The target is the crossover junction endodeoxyribonuclease RusA from Kushneria konosiri: MEAPAREGGPMITLSMPYPPSTNRLWRSARTNGKTKVLSSDEAKRFYSHAAVAIAEQGARGRKLAGPIEMTVTLYPRNRAKFDIDNRLKSLLDAFTKSAVWIDDSQVQRITVERAEEIVKEGRCIVTISTIGERS

The starting nanobody, numbered sequentially rather than by an antibody scheme: QVQLVETGGGLVQAGGSLRLSCAASGNISGILLRGWFRQAPGKQRELVAAININGITNYADSVKGRFTISRDNTKGSVYLQMNSLKPEDTAVYYCAAGVAMITVSDVAYWGRGTQVTVSS

Modelled complex:
């Protein structure tokens, strides 16, 4: 018998491409002598790979309802110093674009960690848990 | 193909402890979440505990503080330490693997189950 998980405890874990920092989502380029603001190559690659990863792992269109807790483990591509909070926007946008949840305002708690392990090209592991109905 | 094998079940008195083990064999690439479900007679199979590849855990409310899920990354084994056992913990316990453990239908692989019986 199927039973949708509405109480605390259930979780989804996804392997995701390494999200770009917010300041690397846009770039300036010259086209026909004019400066344009465009999505960076890094941003385009991330959103394309993220959509595929979400779909292949079965999370696209789940439209999880209610309050959500999210845990993110970042595996950096090198030991360069970086701010760990600057990568959340692109990650949340990717989940919203793929309808993993209904709206990112559902996210009540986010925990972000930097892993010690260095991974070529970087990646992140994201766990999404429903918090359950509040009284 | 992944095969999951549970060991460690048995009979124990209320207040006692058991440790369940789940060995995984086969191609475990793509498995990001391991867990335990249980099914008591006449009841639906329910999630007990889950752990992701980074050690992030989640527990059913009924077992929080008494049960601990853990994993051995070297062996690829997952464990459930069950302390302060109660008669209502009596069930067949199933090892589970996949990427989601919201409902039973989300689970990609199941073990055969091991009986845990807690006597009063």
């Amino acid at each position: 018998m199927e039973a949708p998980a509405r109480e605390g405890g259930p979780m989804i874990t996804l392997s995701m491409p390494y999200p770009p920092s917010t300041n690397r989502l846009w770039r300036s380029a010259r086209t026909n002598g004019k400066t344009k603001v465009l999505s960076s190559d890094e941003a385009k690659r991330f959103y394309s790979h993220a959509a595929v990863a979400i779909a292949e792992q079965g999370a696209r269109g789940r439209k999880l309802a209610g309050p959500i807790e999210m845990t993110v483990t970042l595996y950096p591509r090198n030991r360069a110093k970086f701010d760990i909070d600057n990568r959340l926007k692109s990650l949340l946008d990717a989940f919203t674009k793929s309808a993993v949840w209904i709206d990112d305002s559902q996210v009540q708690r986010i925990t972000v960690e930097r892993a010690e392990e260095i991974v070529k090209e970087g990646r992140c592991i994201v766990t999404i848990s429903t918090i359950g109905e509040r009284s | 193909q992944v095969q999951l094998v549970e060991t460690g079940g048995g009979l124990v008195q209320a207040g006692g402890s058991l440790r369940l083990s789940c060995a995984a064999s086969g191609n475990i690439s793509g498995i990001l979440l391991r867990g335990w479900f249980r099914q008591a007679p006449g009841k639906q199979r329910e999630l007990v505990a889950a752990i992701n590849i980074n050690g992030i855990t989640n527990y059913a409310d009924s077992v929080k503080g008494r049960f601990t899920i853990s994993r051995d990354n070297t062996k690829g084994s997952v464990y459930l330490q069950m302390n302060s056992l109660k008669p209502e913990d009596t069930a067949v316990y199933y090892c589970a693997a996949g990427v989601a453990m919201i409902t039973v239908s989300d689970v990609a692989y199941w073990g055969r189950g091991t009986q845990v019986t807690v006597s009063s």

All structures and outcomes here are computed predictions, not measurements.

The nanobody's Asn54, in CDR2, rests against the target's Thr73, Tyr75 and Ile125 and hydrogen-bonds to Tyr75. Would an N54F mutant outcompete the starting design, our first baseline? No, it is predicted to lose. It has no reliable pose to inspect, but phenylalanine cannot make that hydrogen bond, which may matter here.

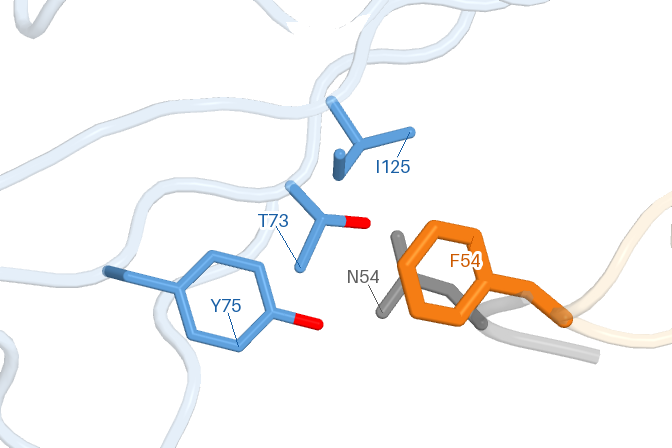
N54F beside the target's Thr73, Tyr75 and Ile125, with the old side chain gray, the new one orange and target residues blue. Dashes in these pictures mark polar contacts in a single prediction; the text follows the consensus of the predictions, so the two can differ.

Next door, Ile53 leans on the target's Ile125. Gain, loss or no change from I53M? A predicted loss, with no trustworthy placement on the target. Flexible methionine may brace the loop less well than branched isoleucine.

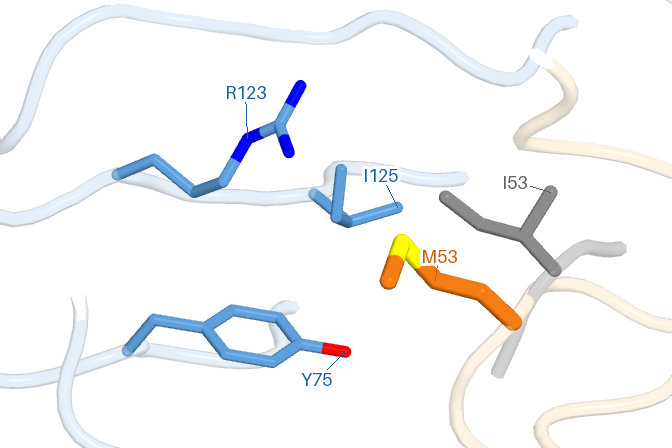
I53M with the target's Tyr75, Arg123 and Ile125.

In CDR3, little Ala100 touches the target's Ile12. Would A100I bind less well than the baseline? No, it is predicted to bind far better. Isoleucine keeps Ile12 and reaches the target's Gly58, Ala59 and Arg62, probably filling space that alanine left empty. This mutant becomes the baseline.

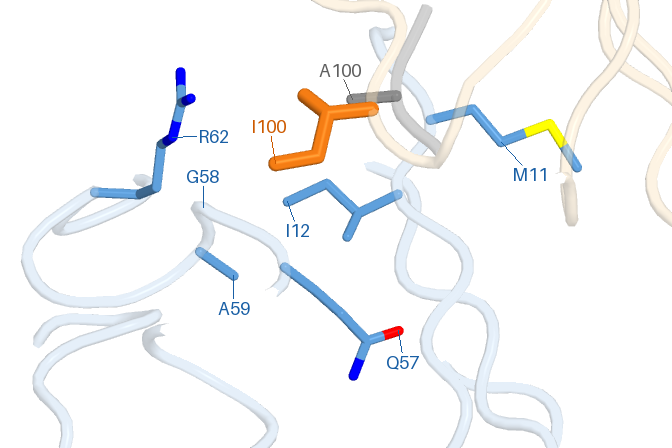
A100I among the target's Met11, Ile12, Gln57, Gly58, Ala59 and Arg62.

In CDR2, Asn52 touches the target's Met11 and Thr13 and hydrogen-bonds to Thr127, while Ile56 lies against Met11 and Thr71. How does predicted affinity change with N52D and I56H together? It rises. Asp52 keeps Thr13 and the hydrogen bond, His56 only grazes its neighbors, and the nanobody's Val99 leaves the target's Gln57. These thinner contacts don't explain the gain, and neither edit can claim it alone. Both join the baseline.

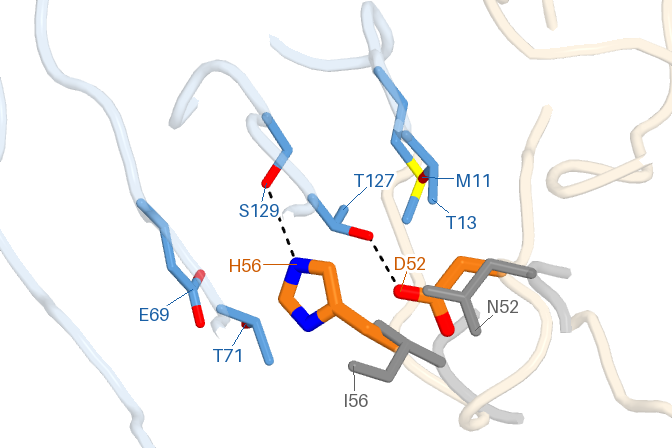
N52D and I56H with the target's Met11, Thr13, Glu69, Thr71, Thr127 and Ser129.

Leu33, in CDR1, covers the target's Met11, Ile12 and Thr13. What does L33V do to affinity? Predicted affinity drops sharply. Valine keeps Met11 and Thr13 but loses Ile12, suggesting that leucine's reach matters along this strand.

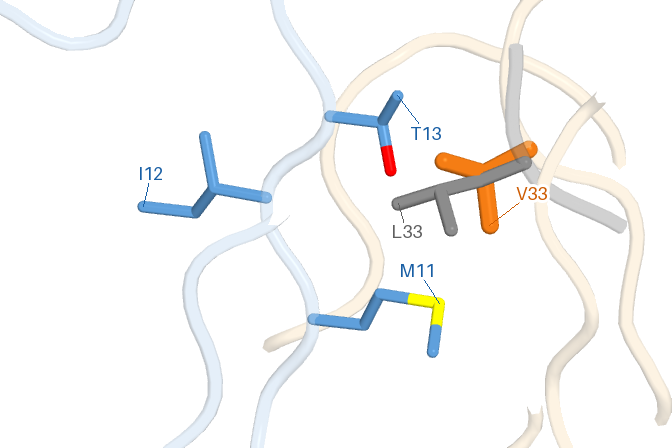
L33V against the target's Met11, Ile12 and Thr13.

The nanobody's His56 only brushes the target's Met11 and Thr71. Does binding survive H56R intact? No, it is predicted to weaken. Arginine lies against both residues, hydrogen-bonds to Thr71 and forms a salt bridge with the target's Glu69, so the contacts don't account for the loss. Perhaps they fail to repay the cost of immobilizing and desolvating a long, charged side chain.

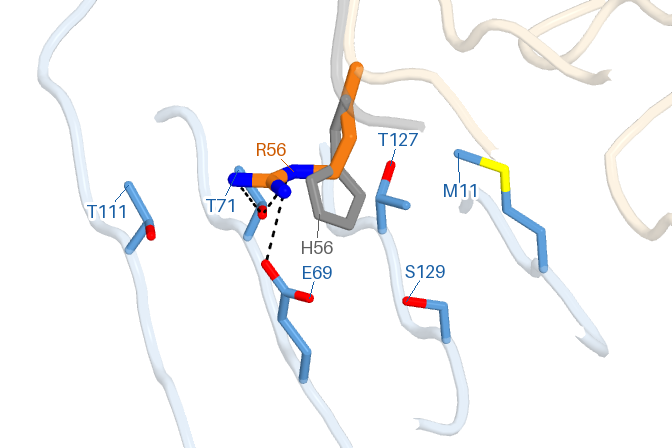
H56R with the target's Met11, Glu69, Thr71, Thr111, Thr127 and Ser129.

Val99, in CDR3, makes a backbone hydrogen bond with the backbone of the target's Thr13. Would V99W beat the baseline? No, it is expected to lose. The bond remains, and the large ring finds no new partner. Valine's preference for an extended backbone may suit this pairing better.

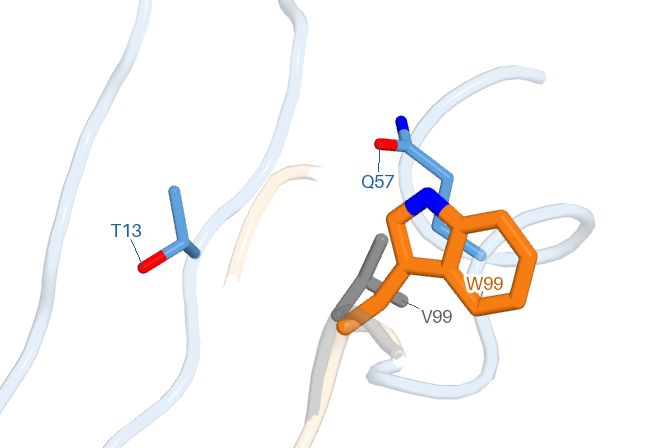
V99W near the target's Thr13 and Gln57.

Asp52 touches the target's Thr13 and hydrogen-bonds to Thr127, while His56 skims Met11 and Thr71. Do D52N and H56K together bring a gain, a loss or no change? A predicted loss. Asn52 keeps the same contacts, and Lys56 touches Met11 and pairs with the target's Glu69. The blame can't be divided, but again a salt bridge to Glu69 comes without an improvement.

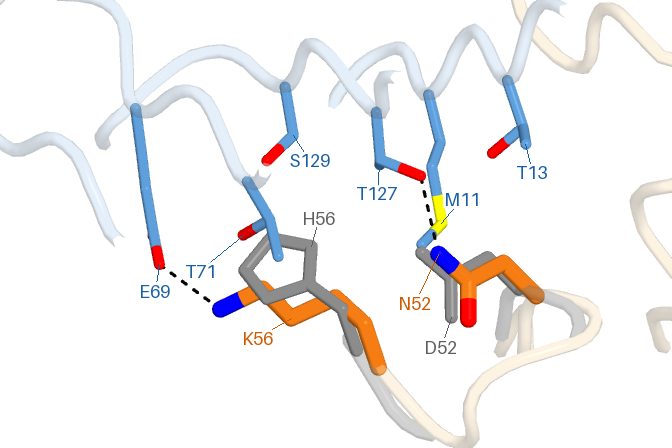
D52N and H56K with the target's Met11, Thr13, Glu69, Thr71, Thr127 and Ser129.

Leu32, in CDR1, lies along the target's Thr13, Leu14 and Ser15, and Asp52 bonds to Thr127. Would combining L32F with D52S weaken binding? No, predicted binding is about the same. Phe32 adds the target's Ile125, Ser52 preserves the Thr127 bond, and the nanobody's Asn54 gains hydrogen bonds to the backbone of the target's Thr71 and Ile125. The edits may both be neutral or may cancel out, and the baseline stays.

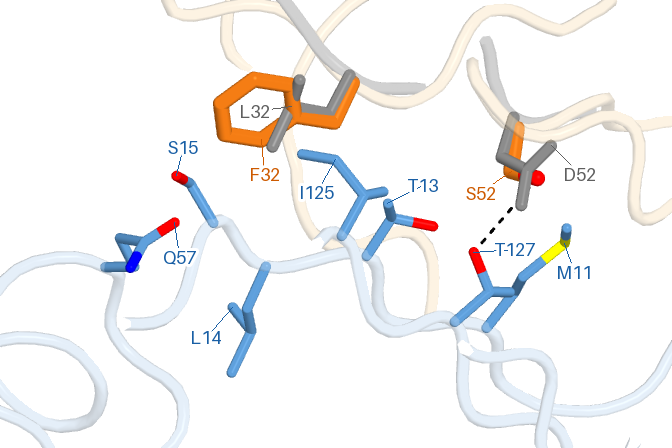
L32F and D52S with the target's Met11, Thr13, Leu14, Ser15, Gln57, Ile125 and Thr127.

Asp106, in CDR3, forms a salt bridge with the target's Arg62. What happens to predicted affinity if D106W accompanies L32F, the edit along the target's Thr13 to Ser15? It falls steeply, and no credible pose emerges. Since Phe32 was tolerated alongside Ser52, trading the salt bridge for a bulky ring is the likelier cause, though this mutant doesn't isolate it.

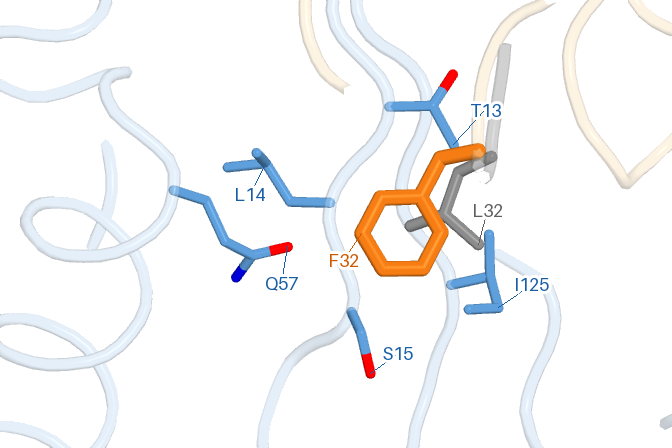
L32F laid onto the earlier design's pose, with the target's Thr13, Leu14, Ser15, Gln57 and Ile125.

Asn58, in CDR2, touches the target's Gly9 and Ser129 and hydrogen-bonds to the backbone of Pro10 and Thr130. How does N58D affect affinity? Predicted affinity decreases. Those hydrogen bonds vanish, and the nanobody's Leu33 slips off the target's Ile12 and Thr13, although Val99 regains Gln57. Aspartate's side chain cannot donate hydrogen bonds, which is probably what this stretch of backbone needs.

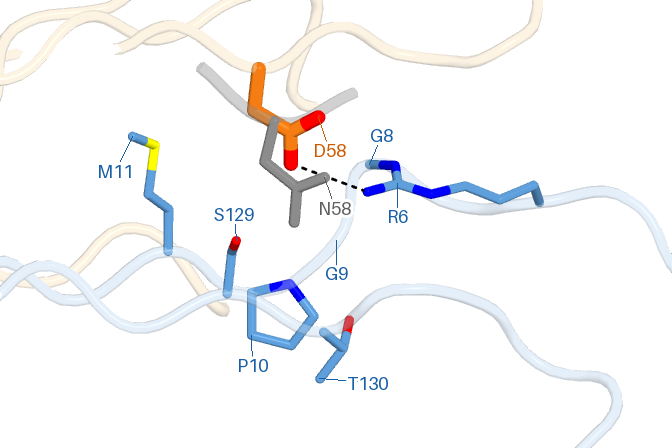
N58D with the target's Arg6, Gly8, Gly9, Pro10, Met11, Ser129 and Thr130.

Back at Leu33, which spans the target's Met11 to Thr13, does binding come through L33F intact? No, it is predicted to weaken greatly, without a dependable pose. With valine apparently too short and phenylalanine perhaps too bulky, this looks like a closely fitted spot.

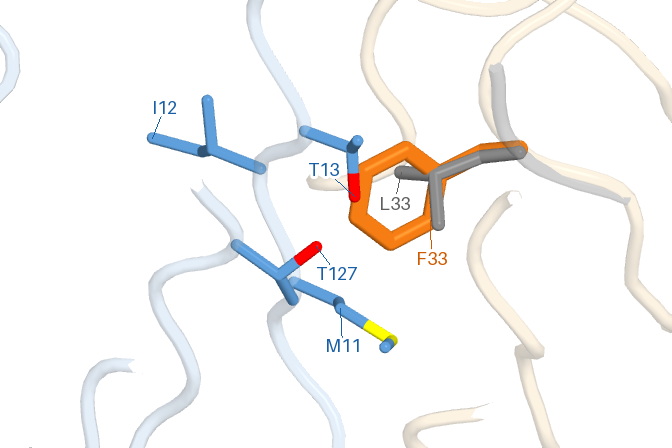
L33F laid onto the earlier design's pose, with the target's Met11, Ile12, Thr13 and Thr127.

Ile102, in CDR3, sits against the target's Pro10 and Ile12. Would I102P outcompete the baseline? No, it is predicted to lose badly, and its position on the target is unresolved. Proline offers less hydrophobic reach and may distort the backbone beside Met101, which pairs with the target's Met11.

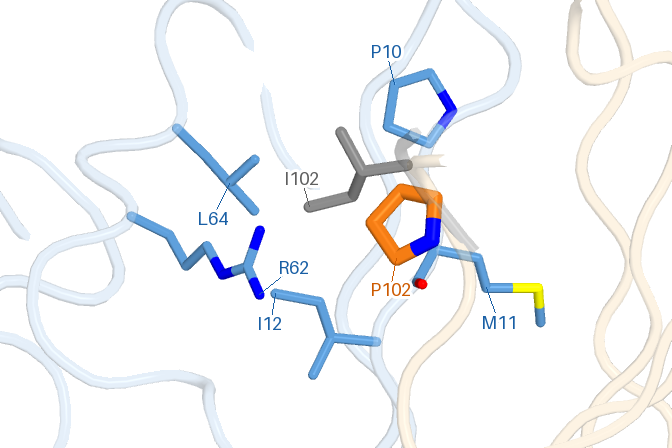
I102P laid onto the earlier design's pose, with the target's Pro10, Met11, Ile12, Arg62 and Leu64.

Ala50, in CDR2, touches the target's Met11. Is A50R a gain, a loss or neither? A large predicted loss, with no convincing complex. There is probably little room for a long, charged side chain against that methionine.

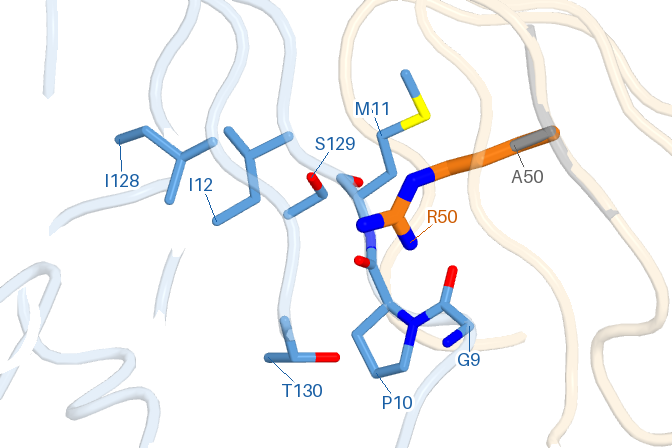
A50R laid onto the earlier design's pose, with the target's Gly9 to Ile12 and Ile128 to Thr130.

In the current baseline, Asn54 hydrogen-bonds to the target's Thr73, and His56 lightly touches Met11 and Thr71. Would N54K with H56K bind less well? Yes, far less well by prediction, and no pose can be trusted. Neighboring positive charges may suit this largely uncharged surface poorly, but the effects of the lysines can't be separated.

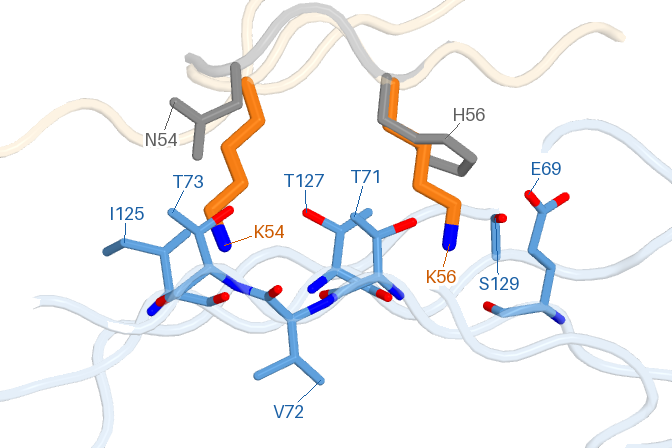
N54K and H56K laid onto the earlier design's pose, with the target's Glu69, Thr71, Val72, Thr73, Ile125, Thr127 and Ser129.

Tyr59, in CDR2, is hydrogen-bonded backbone to backbone with the target's Gly9. How does predicted affinity respond to Y59L? It holds steady. Leu59 loses that bond and merely grazes the target's Gly8, suggesting that this edge contact contributes little. The baseline keeps tyrosine.

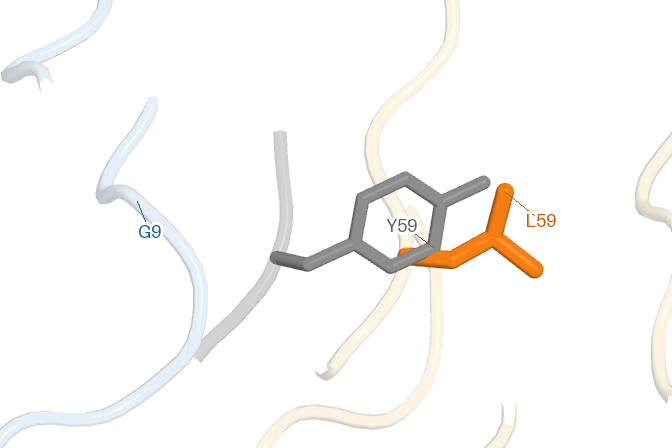
Y59L beside the target's Gly9.

Asn54 bonds to the target's Thr73 in this baseline, rather than to Tyr75 as it did at the start. What does N54F do to affinity now? Predicted affinity increases. The ring settles onto the target's Thr73, Tyr75 and Ile125, a plausible home for an aromatic group, while the nanobody's Asp52 leaves Thr13. The same edit lost earlier, so its value seems to depend on A100I, N52D, I56H or some combination of them. N54F joins the baseline.

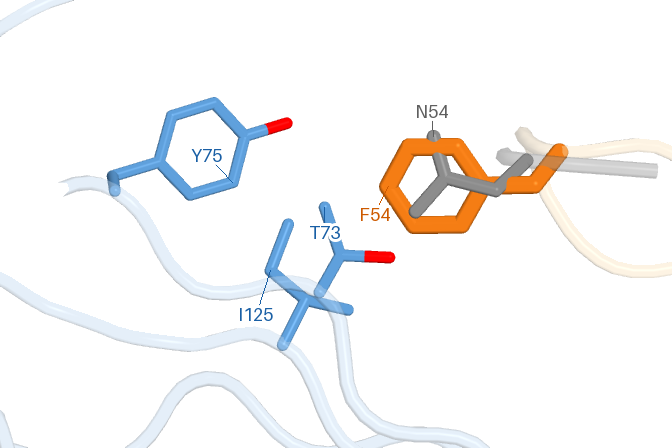
N54F with the target's Thr73, Tyr75 and Ile125.

With Phe54 in place, Leu33 still covers the target's Met11, Ile12 and Thr13. Does binding survive L33V in this setting? It is predicted to weaken, though less severely than before. Valine again misses Ile12, the likely cost, and the nanobody's Asp52 shifts from the target's Met11 to Thr13. Leucine stays.

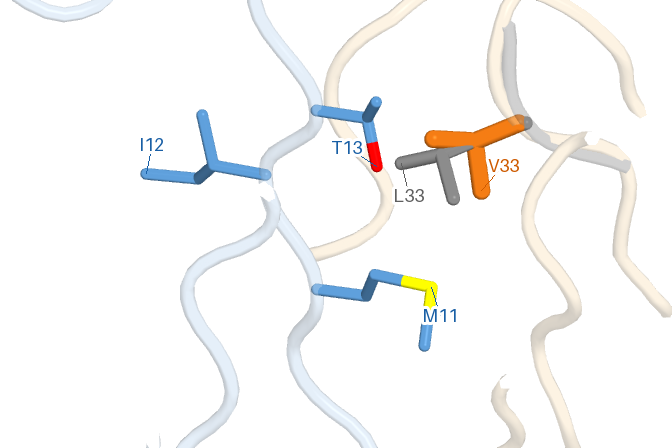
L33V beside the target's Met11, Ile12 and Thr13.

The best design carries N52D, N54F, I56H and A100I. It has a confidently modelled interface and is predicted to bind far better than the start: QVQLVETGGGLVQAGGSLRLSCAASGNISGILLRGWFRQAPGKQRELVAAIDIFGHTNYADSVKGRFTISRDNTKGSVYLQMNSLKPEDTAVYYCAAGVIMITVSDVAYWGRGTQVTVSS

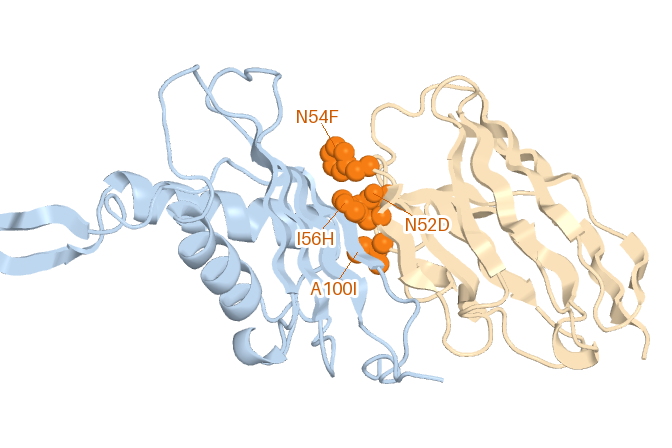
The whole final complex, with the target pale blue, the nanobody pale orange and side chains that differ from the start as orange spheres.

The predictions favor a binder that pairs its CDR3 backbone, at Val99 and Met101, with the target's Met11 to Thr13 strand and surrounds it with well-fitted hydrophobic side chains. That means leucine at 33, a small residue at 50, isoleucine at 102 and, for the largest single-edit gain, isoleucine at 100 reaching toward the target's Gly58, Ala59 and Arg62. In CDR2, they favor keeping Ile53 and, once the other edits are present, placing an aromatic ring at 54 over the target's Thr73, Tyr75 and Ile125.

Among polar contacts, they favor a short hydrogen-bonding side chain at 52 for the target's Thr127, with Asp52 and His56 supported as a pair. They also favor a donor at 58 for the target's backbone and probably an acid at 106 for Arg62. Position 59 looks tolerant, and 32 may be too. The predictions argue against resizing Leu33, tryptophan at 99, proline at 102, aspartate at 58 and long positive side chains in CDR2, even ones that reach the target's Glu69.